User: How does a binder grip a site where an exposed strand edge runs beside a helix, and greasy valines sit among charged side chains? The target is an acylphosphatase from the Patescibacteria group, and the binder is a nanobody.

Target sequence: MLKHINIKIYGNVQGVGFRQAIKAKADSLNITGYTRNIPNGSVYVESEGEEGNLNKLVEWCNDGPETAEVDSVKVEDGQIKEFDDFKAL

Starting nanobody: QVQLQESGGGLVQAGGSLRLSCTVSGRDFSSGPVGWFRQAAGKGREFVAAMYWIVDLKYHTDSVKGRFTISKDSAKNTMYLQMNSLKPEDTAVYYCAHIVNVRRRTEPSGVDNWGQGTQVTVSS

Folding the sequences together gives this model.
Amino acid sequence: MLKHINIKIYGNVQGVGFRQAIKAKADSLNITGYTRNIPNGSVYVESEGEEGNLNKLVEWCNDGPETAEVDSVKVEDGQIKEFDDFKAL
Amino acid sequence: QVQLQESGGGLVQAGGSLRLSCTVSGRDFSSGPVGWFRQAAGKGREFVAAMYWIVDLKYHTDSVKGRFTISKDSAKNTMYLQMNSLKPEDTAVYYCAHIVNVRRRTEPSGVDNWGQGTQVTVSS
């Protein structure tokens, strides 16, 4: 069943290749949506896909790429938007 | 602030089972993981298990893996710890915890708020 979640990632997470790594992971899990930097220093993700694969994406975000220092990962439900692909914005 | 209330502790014989409950409320309580720590007499608080509300992502410490199962009922804002095959070394005060630092999710320093605890005593 298609599910939509929003992910907010806090820490030393911008300028470290995080968005590109998220796109690679999302593509590998057949997840659509997007990721972008937020002015407060966090990384934001909207993601849609199969629930099991969304779980894997969140688990990966807790660590992130080796260059990042993740402190907090917050997850919320969202409405389905039917994204066509996954974009690193 | 996230508020946490534990219940379900008690006295049980070794090999028995017990189910703990943690009712959670407050602003944004469901955006991060909630978990269980325990504190045996004379020791620090040690991680037991945790999970997220929105995704089915769970963590268990090695010593309870296969015996304890964390679960949730989102409609009741309640997280559960099913404890099976209990051993005397599981005797402790069990605390529900709101985890705010996921890299330190197994450390008390990763927790910003605790419940008041519920005593679990496992007799031989």

Model: It has to pair with backbone groups and cover the valines without stranding a charge away from water. Here the binder's CDR1 and CDR3 loops meet the strand around target Val70 to Val75, while CDR2 reaches across to the helix around target Val58. Numbering is sequential along each chain, not an antibody scheme. All the structures and binding effects here, however plausible, are computed rather than measured.

User: In CDR1, Ser31 rests against target Lys74 and makes a backbone hydrogen bond with Val75. How does serine 31 to alanine rank against the starting design in predicted binding?

Model: They look equivalent, so serine stays. Alanine keeps both contacts, which suggests that the hydroxyl adds little.

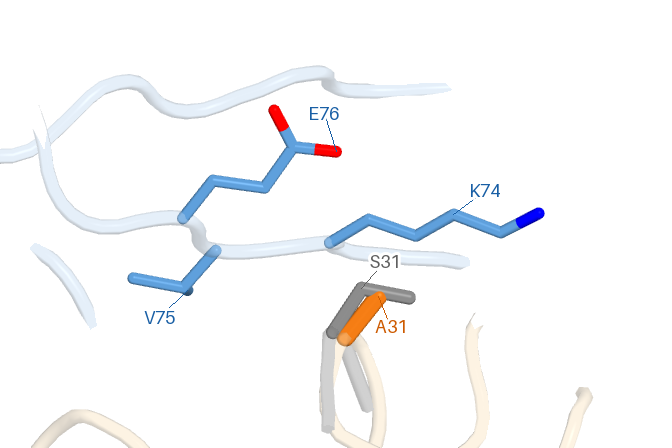
Serine 31 to alanine beside target Lys74, Val75 and Glu76, with the old side chain gray, the new one orange and target residues blue. The close-ups each come from a single predicted structure, whose polar contacts are dashed; the discussion ignores those that don't recur across predictions.

User: In CDR2, Leu57 lies against Val58 and Glu59 of the target helix. Is predicted binding diminished by leucine 57 to proline?

Model: Yes, diminished. The complex cannot be modelled with confidence, so the new contacts are unknown. Proline may distort the loop, besides lacking leucine's reach.

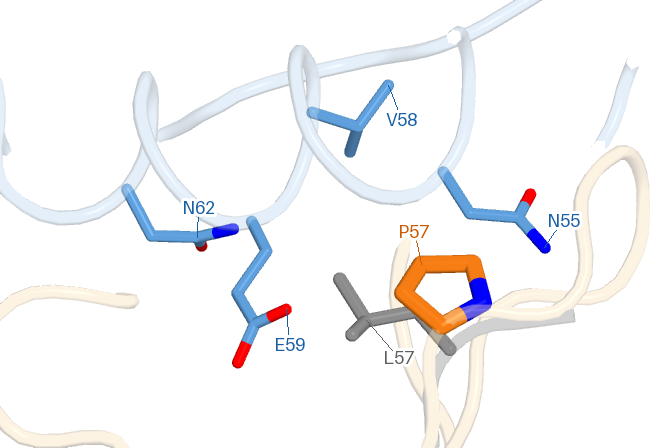
Leucine 57 to proline, with target Asn55, Val58, Glu59 and Asn62.

User: Gly32 in CDR1 has no consistent contact with the target. True or false: glycine 32 to tyrosine is predicted to favor binding.

Model: True, by a large margin, and this design becomes the running best. Tyr32 lies against target Val73 and Lys74, and binder Asp28 gains a salt bridge to that lysine. Binder Val102 also settles against target Asp71 as binder Asn101 leaves it. The ring probably fills empty space over the strand, and replacing glycine may steady the loop.

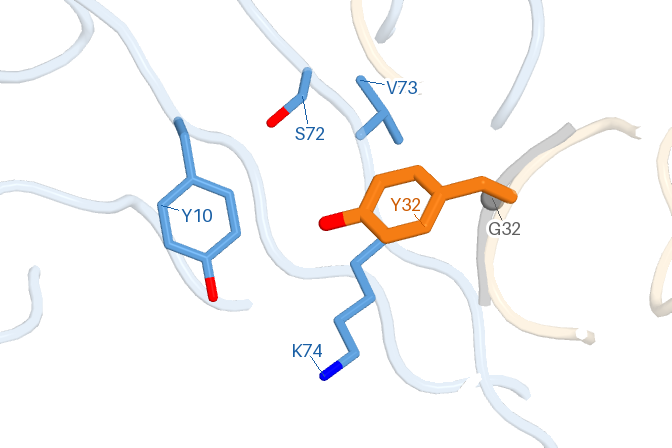
Glycine 32 to tyrosine, with target Tyr10, Ser72, Val73 and Lys74.

User: Ile54 in CDR2 contacts target Val75, Glu76 and Asp77, and its backbone hydrogen-bonds to Lys3. Is the isoleucine 54 to serine design a stronger binder in the predictions?

Model: No, it is predicted to be weaker. Serine keeps the backbone bond and the contacts with Val75 and Glu76, but no longer reaches Asp77. Small gains elsewhere, including a hydrogen bond from binder Ser31 to target Glu76, apparently cannot replace isoleucine's nonpolar bulk.

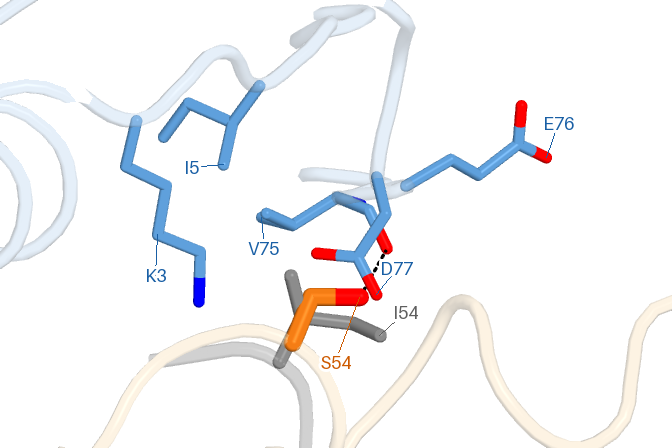
Isoleucine 54 to serine, with target Lys3, Ile5, Val75, Glu76 and Asp77.

User: In the running best, Arg103 of CDR3 leans on target Val70, hydrogen-bonds to its backbone and forms a salt bridge with Asp71. Consider arginine 103 to tyrosine. Does it raise, lower or preserve predicted binding?

Model: It lowers it sharply. Tyrosine only grazes Val70, both polar links disappear, and binder Asn101 replaces Val102 against target Asp71. A neutral, rigid ring seems a poor substitute for a flexible cation that can serve both a backbone carbonyl and a carboxylate.

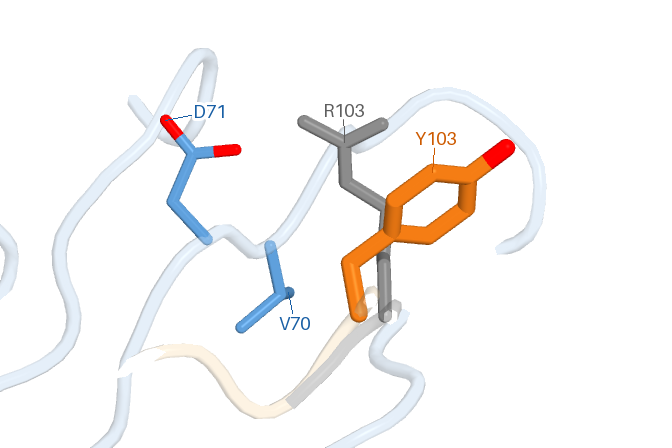
Arginine 103 to tyrosine, with target Val70 and Asp71.

User: Ser30 in CDR1 only brushes target Val75. Which is predicted to bind more strongly, serine 30 to valine or the running best?

Model: The running best, by a wide margin. Valine brushes Val75 just as lightly, while binder Val102 loses its contact with target Asp71. The local contacts do not explain so large a drop, though a beta-branched side chain may disturb the loop's shape.

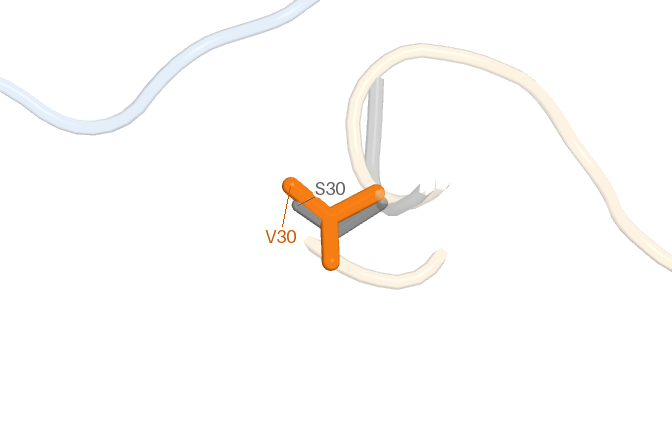
Serine 30 to valine, with no target residue near enough to be drawn.

User: Arg104 in CDR3 makes no lasting contact with the target. Does arginine 104 to tyrosine diminish predicted binding?

Model: No, it is essentially undiminished, and the running best stays as it is. Tyrosine does not engage the target either. The same swap is costly at position 103, so an arginine's value appears to depend on where it sits.

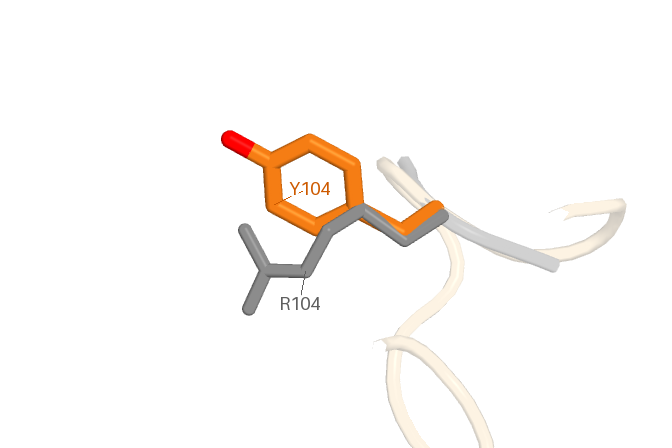
Arginine 104 to tyrosine, with no target residue within drawing range.

User: Back to Ser30 and its faint contact with target Val75. True or false: serine 30 to glycine would favor binding in the predictions.

Model: False; it is predicted to disfavor binding. The faint contact remains and no others change, so contacts offer no explanation. Glycine may leave the loop too flexible, a different problem from valine's branching.

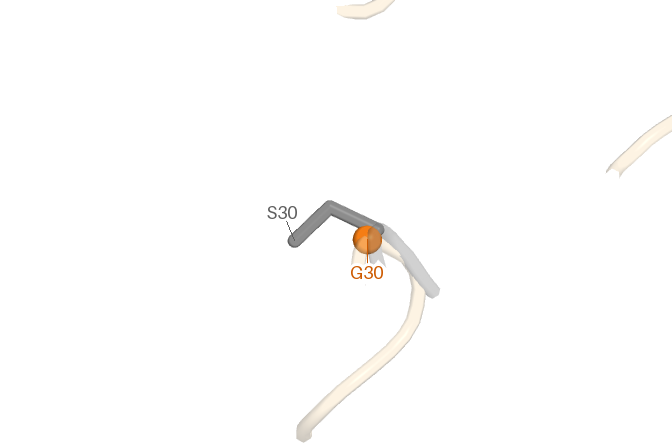
Serine 30 to glycine, with no target residue close enough to show.

User: Ser31 still sits against target Lys74, its backbone bonded to Val75. Is serine 31 to aspartate expected to give a stronger binder?

Model: No, a much weaker one is predicted, and no reliable bound arrangement emerges. Pairing with Lys74 might seem attractive, but target Glu76 and binder Asp28 are already close together here. Another carboxylate plausibly adds repulsion, and is costly to pull out of water.

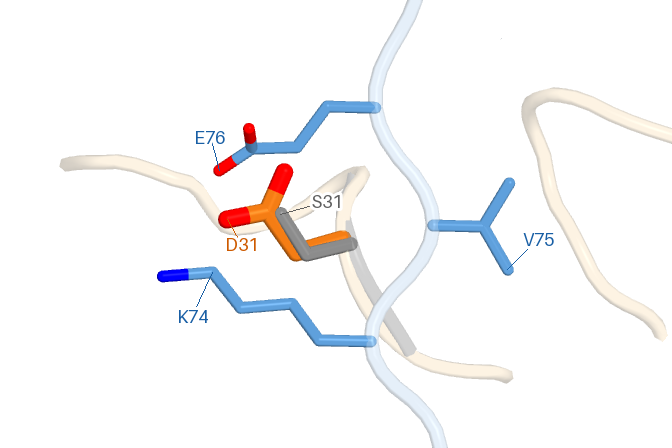
Serine 31 to aspartate, with target Lys74, Val75 and Glu76.

User: Val100 in CDR3 lightly touches target Asp71 and Ser72. Does valine 100 to leucine raise, lower or preserve computed binding?

Model: It preserves it, and valine stays. Leucine makes the same light contacts. Binder Val102 loses contact with target Val70 and Asp71, while binder Leu57 gains one with target Asn55, to no clear net effect. This marginal position seems to accept either aliphatic side chain.

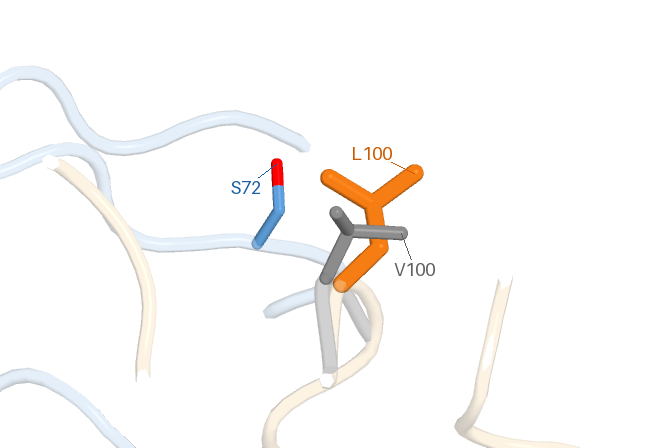
Valine 100 to leucine, with target Ser72.

User: Take Ser31 again, with its contact to target Lys74 and backbone bond to Val75. How does serine 31 to tyrosine rank against the running best?

Model: The running best is predicted to bind far more strongly. Tyrosine keeps those contacts and adds packing and a hydrogen bond with target Glu76. However, binder Asp28 moves away from both Glu76 and Lys74, losing its salt bridge. With alanine tolerated and aspartate not, the likely requirement is a small, uncharged side chain.

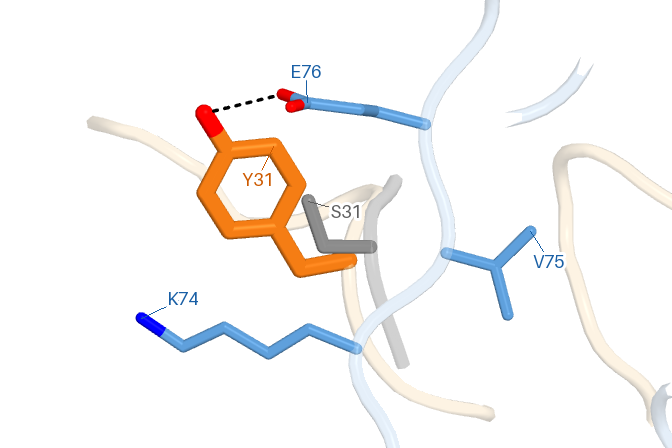
Serine 31 to tyrosine, with target Lys74, Val75 and Glu76.

User: In the running best, Leu57 rests on target Glu59. Is predicted binding diminished by leucine 57 to histidine?

Model: Yes, greatly. Histidine keeps the Glu59 contact and hydrogen-bonds to target Asn62, but binder Tyr59 loses its own bond to that residue, so one bond merely replaces another. Taken with proline, this suggests that leucine's flexible, nonpolar shape suits the helix surface better than either ring.

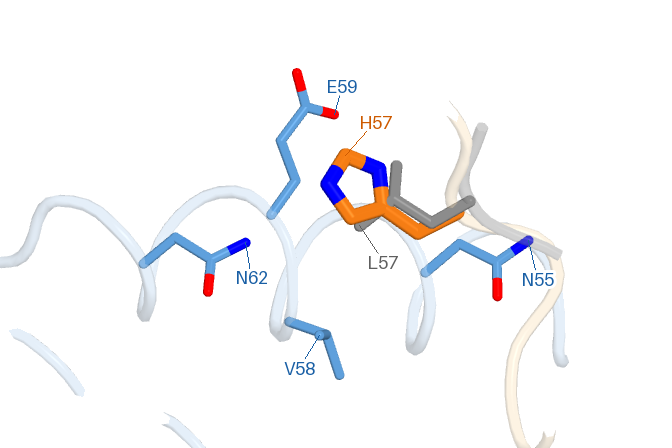
Leucine 57 to histidine, with target Asn55, Val58, Glu59 and Asn62.

User: Ser30 still just skims target Val75. True or false: relative to the running best, serine 30 to arginine is predicted to favor binding.

Model: True, and this design is the new running best. Arginine itself only skims Val75, but binder Ser31 gains another hydrogen bond to that residue's backbone. The benefit looks indirect. Arginine has neither valine's beta branch nor glycine's freedom, so it may support the loop's shape, and its charge may offset nearby acids.

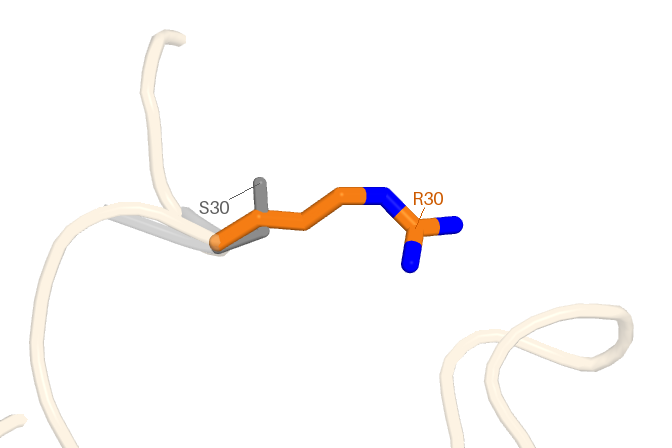
Serine 30 to arginine, with no target residue near enough to appear.

User: Arg105 in CDR3 has only a glancing contact with target Asn62. Is the arginine 105 to isoleucine design predicted to be a stronger binder?

Model: No, it is predicted to be far weaker. Isoleucine has no consistent target contact. Binder Arg103 picks up target Glu69, but binder Val102 loses Val70 and Asp71, and Ser31 loses its extra bond to target Val75. Arg105 may help organize CDR3 or complement the acidic surface, since its direct contact hardly explains the loss.

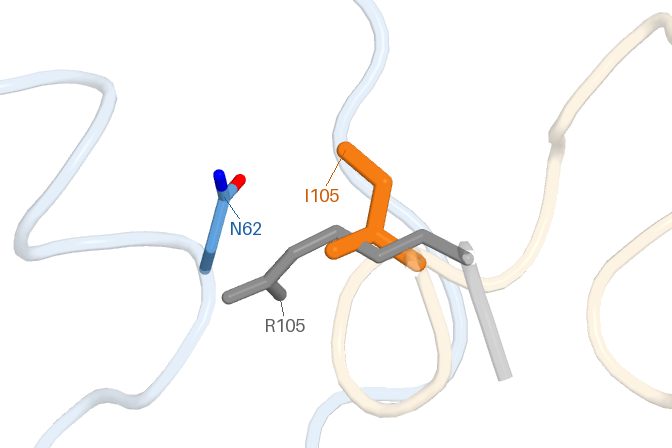
Arginine 105 to isoleucine, with target Asn62.

User: Tyr32 covers target Val73 and Lys74. Consider tyrosine 32 to asparagine. Does it raise, lower or preserve predicted binding?

Model: It lowers it. Asparagine reaches Lys74 but not Val73, and binder Asp28 loses its salt bridge, although binder Tyr52 gains a bond to the Val73 backbone. As with glycine, the smaller residue probably covers too little of the strand.

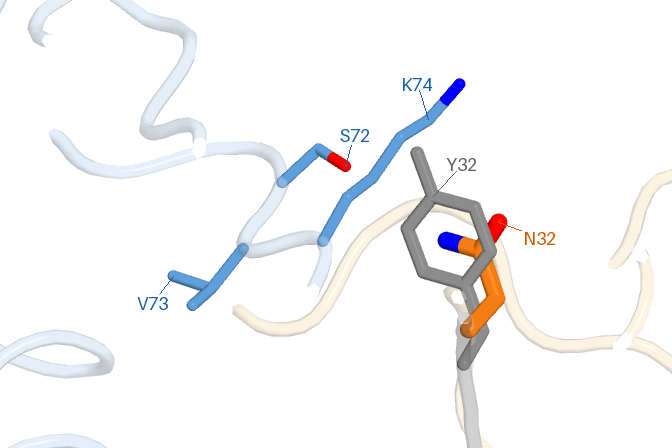
Tyrosine 32 to asparagine, with target Ser72, Val73 and Lys74.

User: Tyr52 in CDR2 sits against target Val58 and hydrogen-bonds to Asn62. Which is predicted to bind more strongly, tyrosine 52 to arginine or the running best?

Model: The variant appears stronger and becomes the running best. Arginine keeps the Val58 contact and trades the Asn62 bond for one to the backbone of target Val73. Its long stem can lie along the helix while its charged tip meets the strand, which plausibly suits this acidic neighborhood.

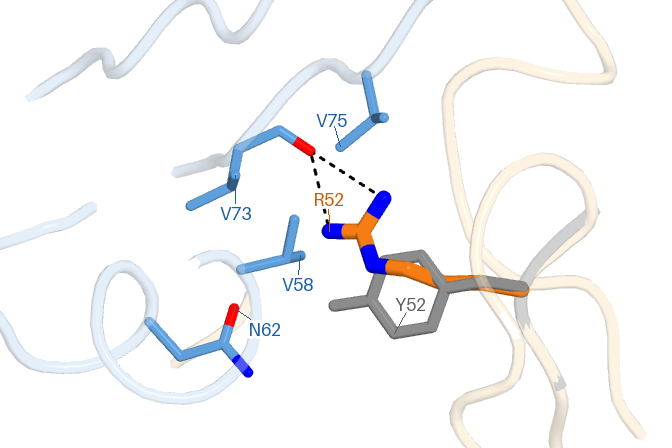
Tyrosine 52 to arginine, with target Val58, Asn62, Val73 and Val75.

User: Which design is best overall, and what does this target want from a binder?

Model: The best carries glycine 32 to tyrosine, serine 30 to arginine and tyrosine 52 to arginine. It is predicted to bind far more strongly than the start, with a confidently modelled interface.

Final nanobody: QVQLQESGGGLVQAGGSLRLSCTVSGRDFRSYPVGWFRQAAGKGREFVAAMRWIVDLKYHTDSVKGRFTISKDSAKNTMYLQMNSLKPEDTAVYYCAHIVNVRRRTEPSGVDNWGQGTQVTVSS

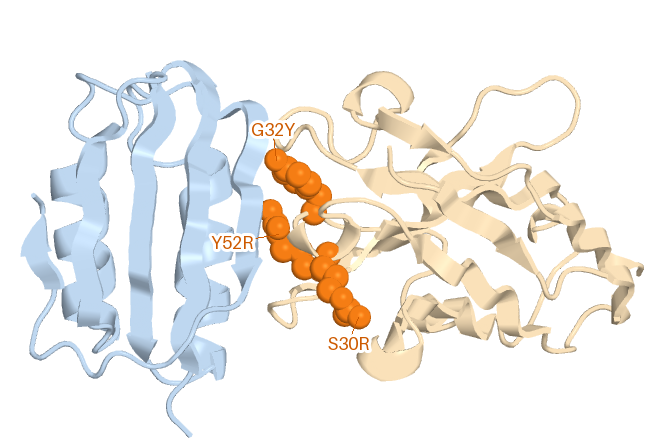
The whole final complex, with the target pale blue, the binder pale orange and the side chains that differ from the start as orange spheres.

The predictions favor a binder that holds the strand edge at both ends, through backbone bonds from binder Ser31 to target Val75 and from binder Val102 to target Asp71. They favor a small, neutral residue at binder position 31 and a large aromatic at 32, with Asp28 free to pair with target Lys74. Arginine suits position 52, between helix and strand, and 103, beside target Asp71. It is also preferred at 30 and 105, probably indirectly. Positions 54 and 57 do best with bulky aliphatic side chains, while 100 and 104 tolerate the swaps tried.

The predictions argue against valine or glycine at 30, acid or bulk at 31, shrinking 32 or 54, proline or histidine at 57, and giving up the arginines at 103 and 105. They also warn against adding a hydrogen bond that displaces an existing interaction.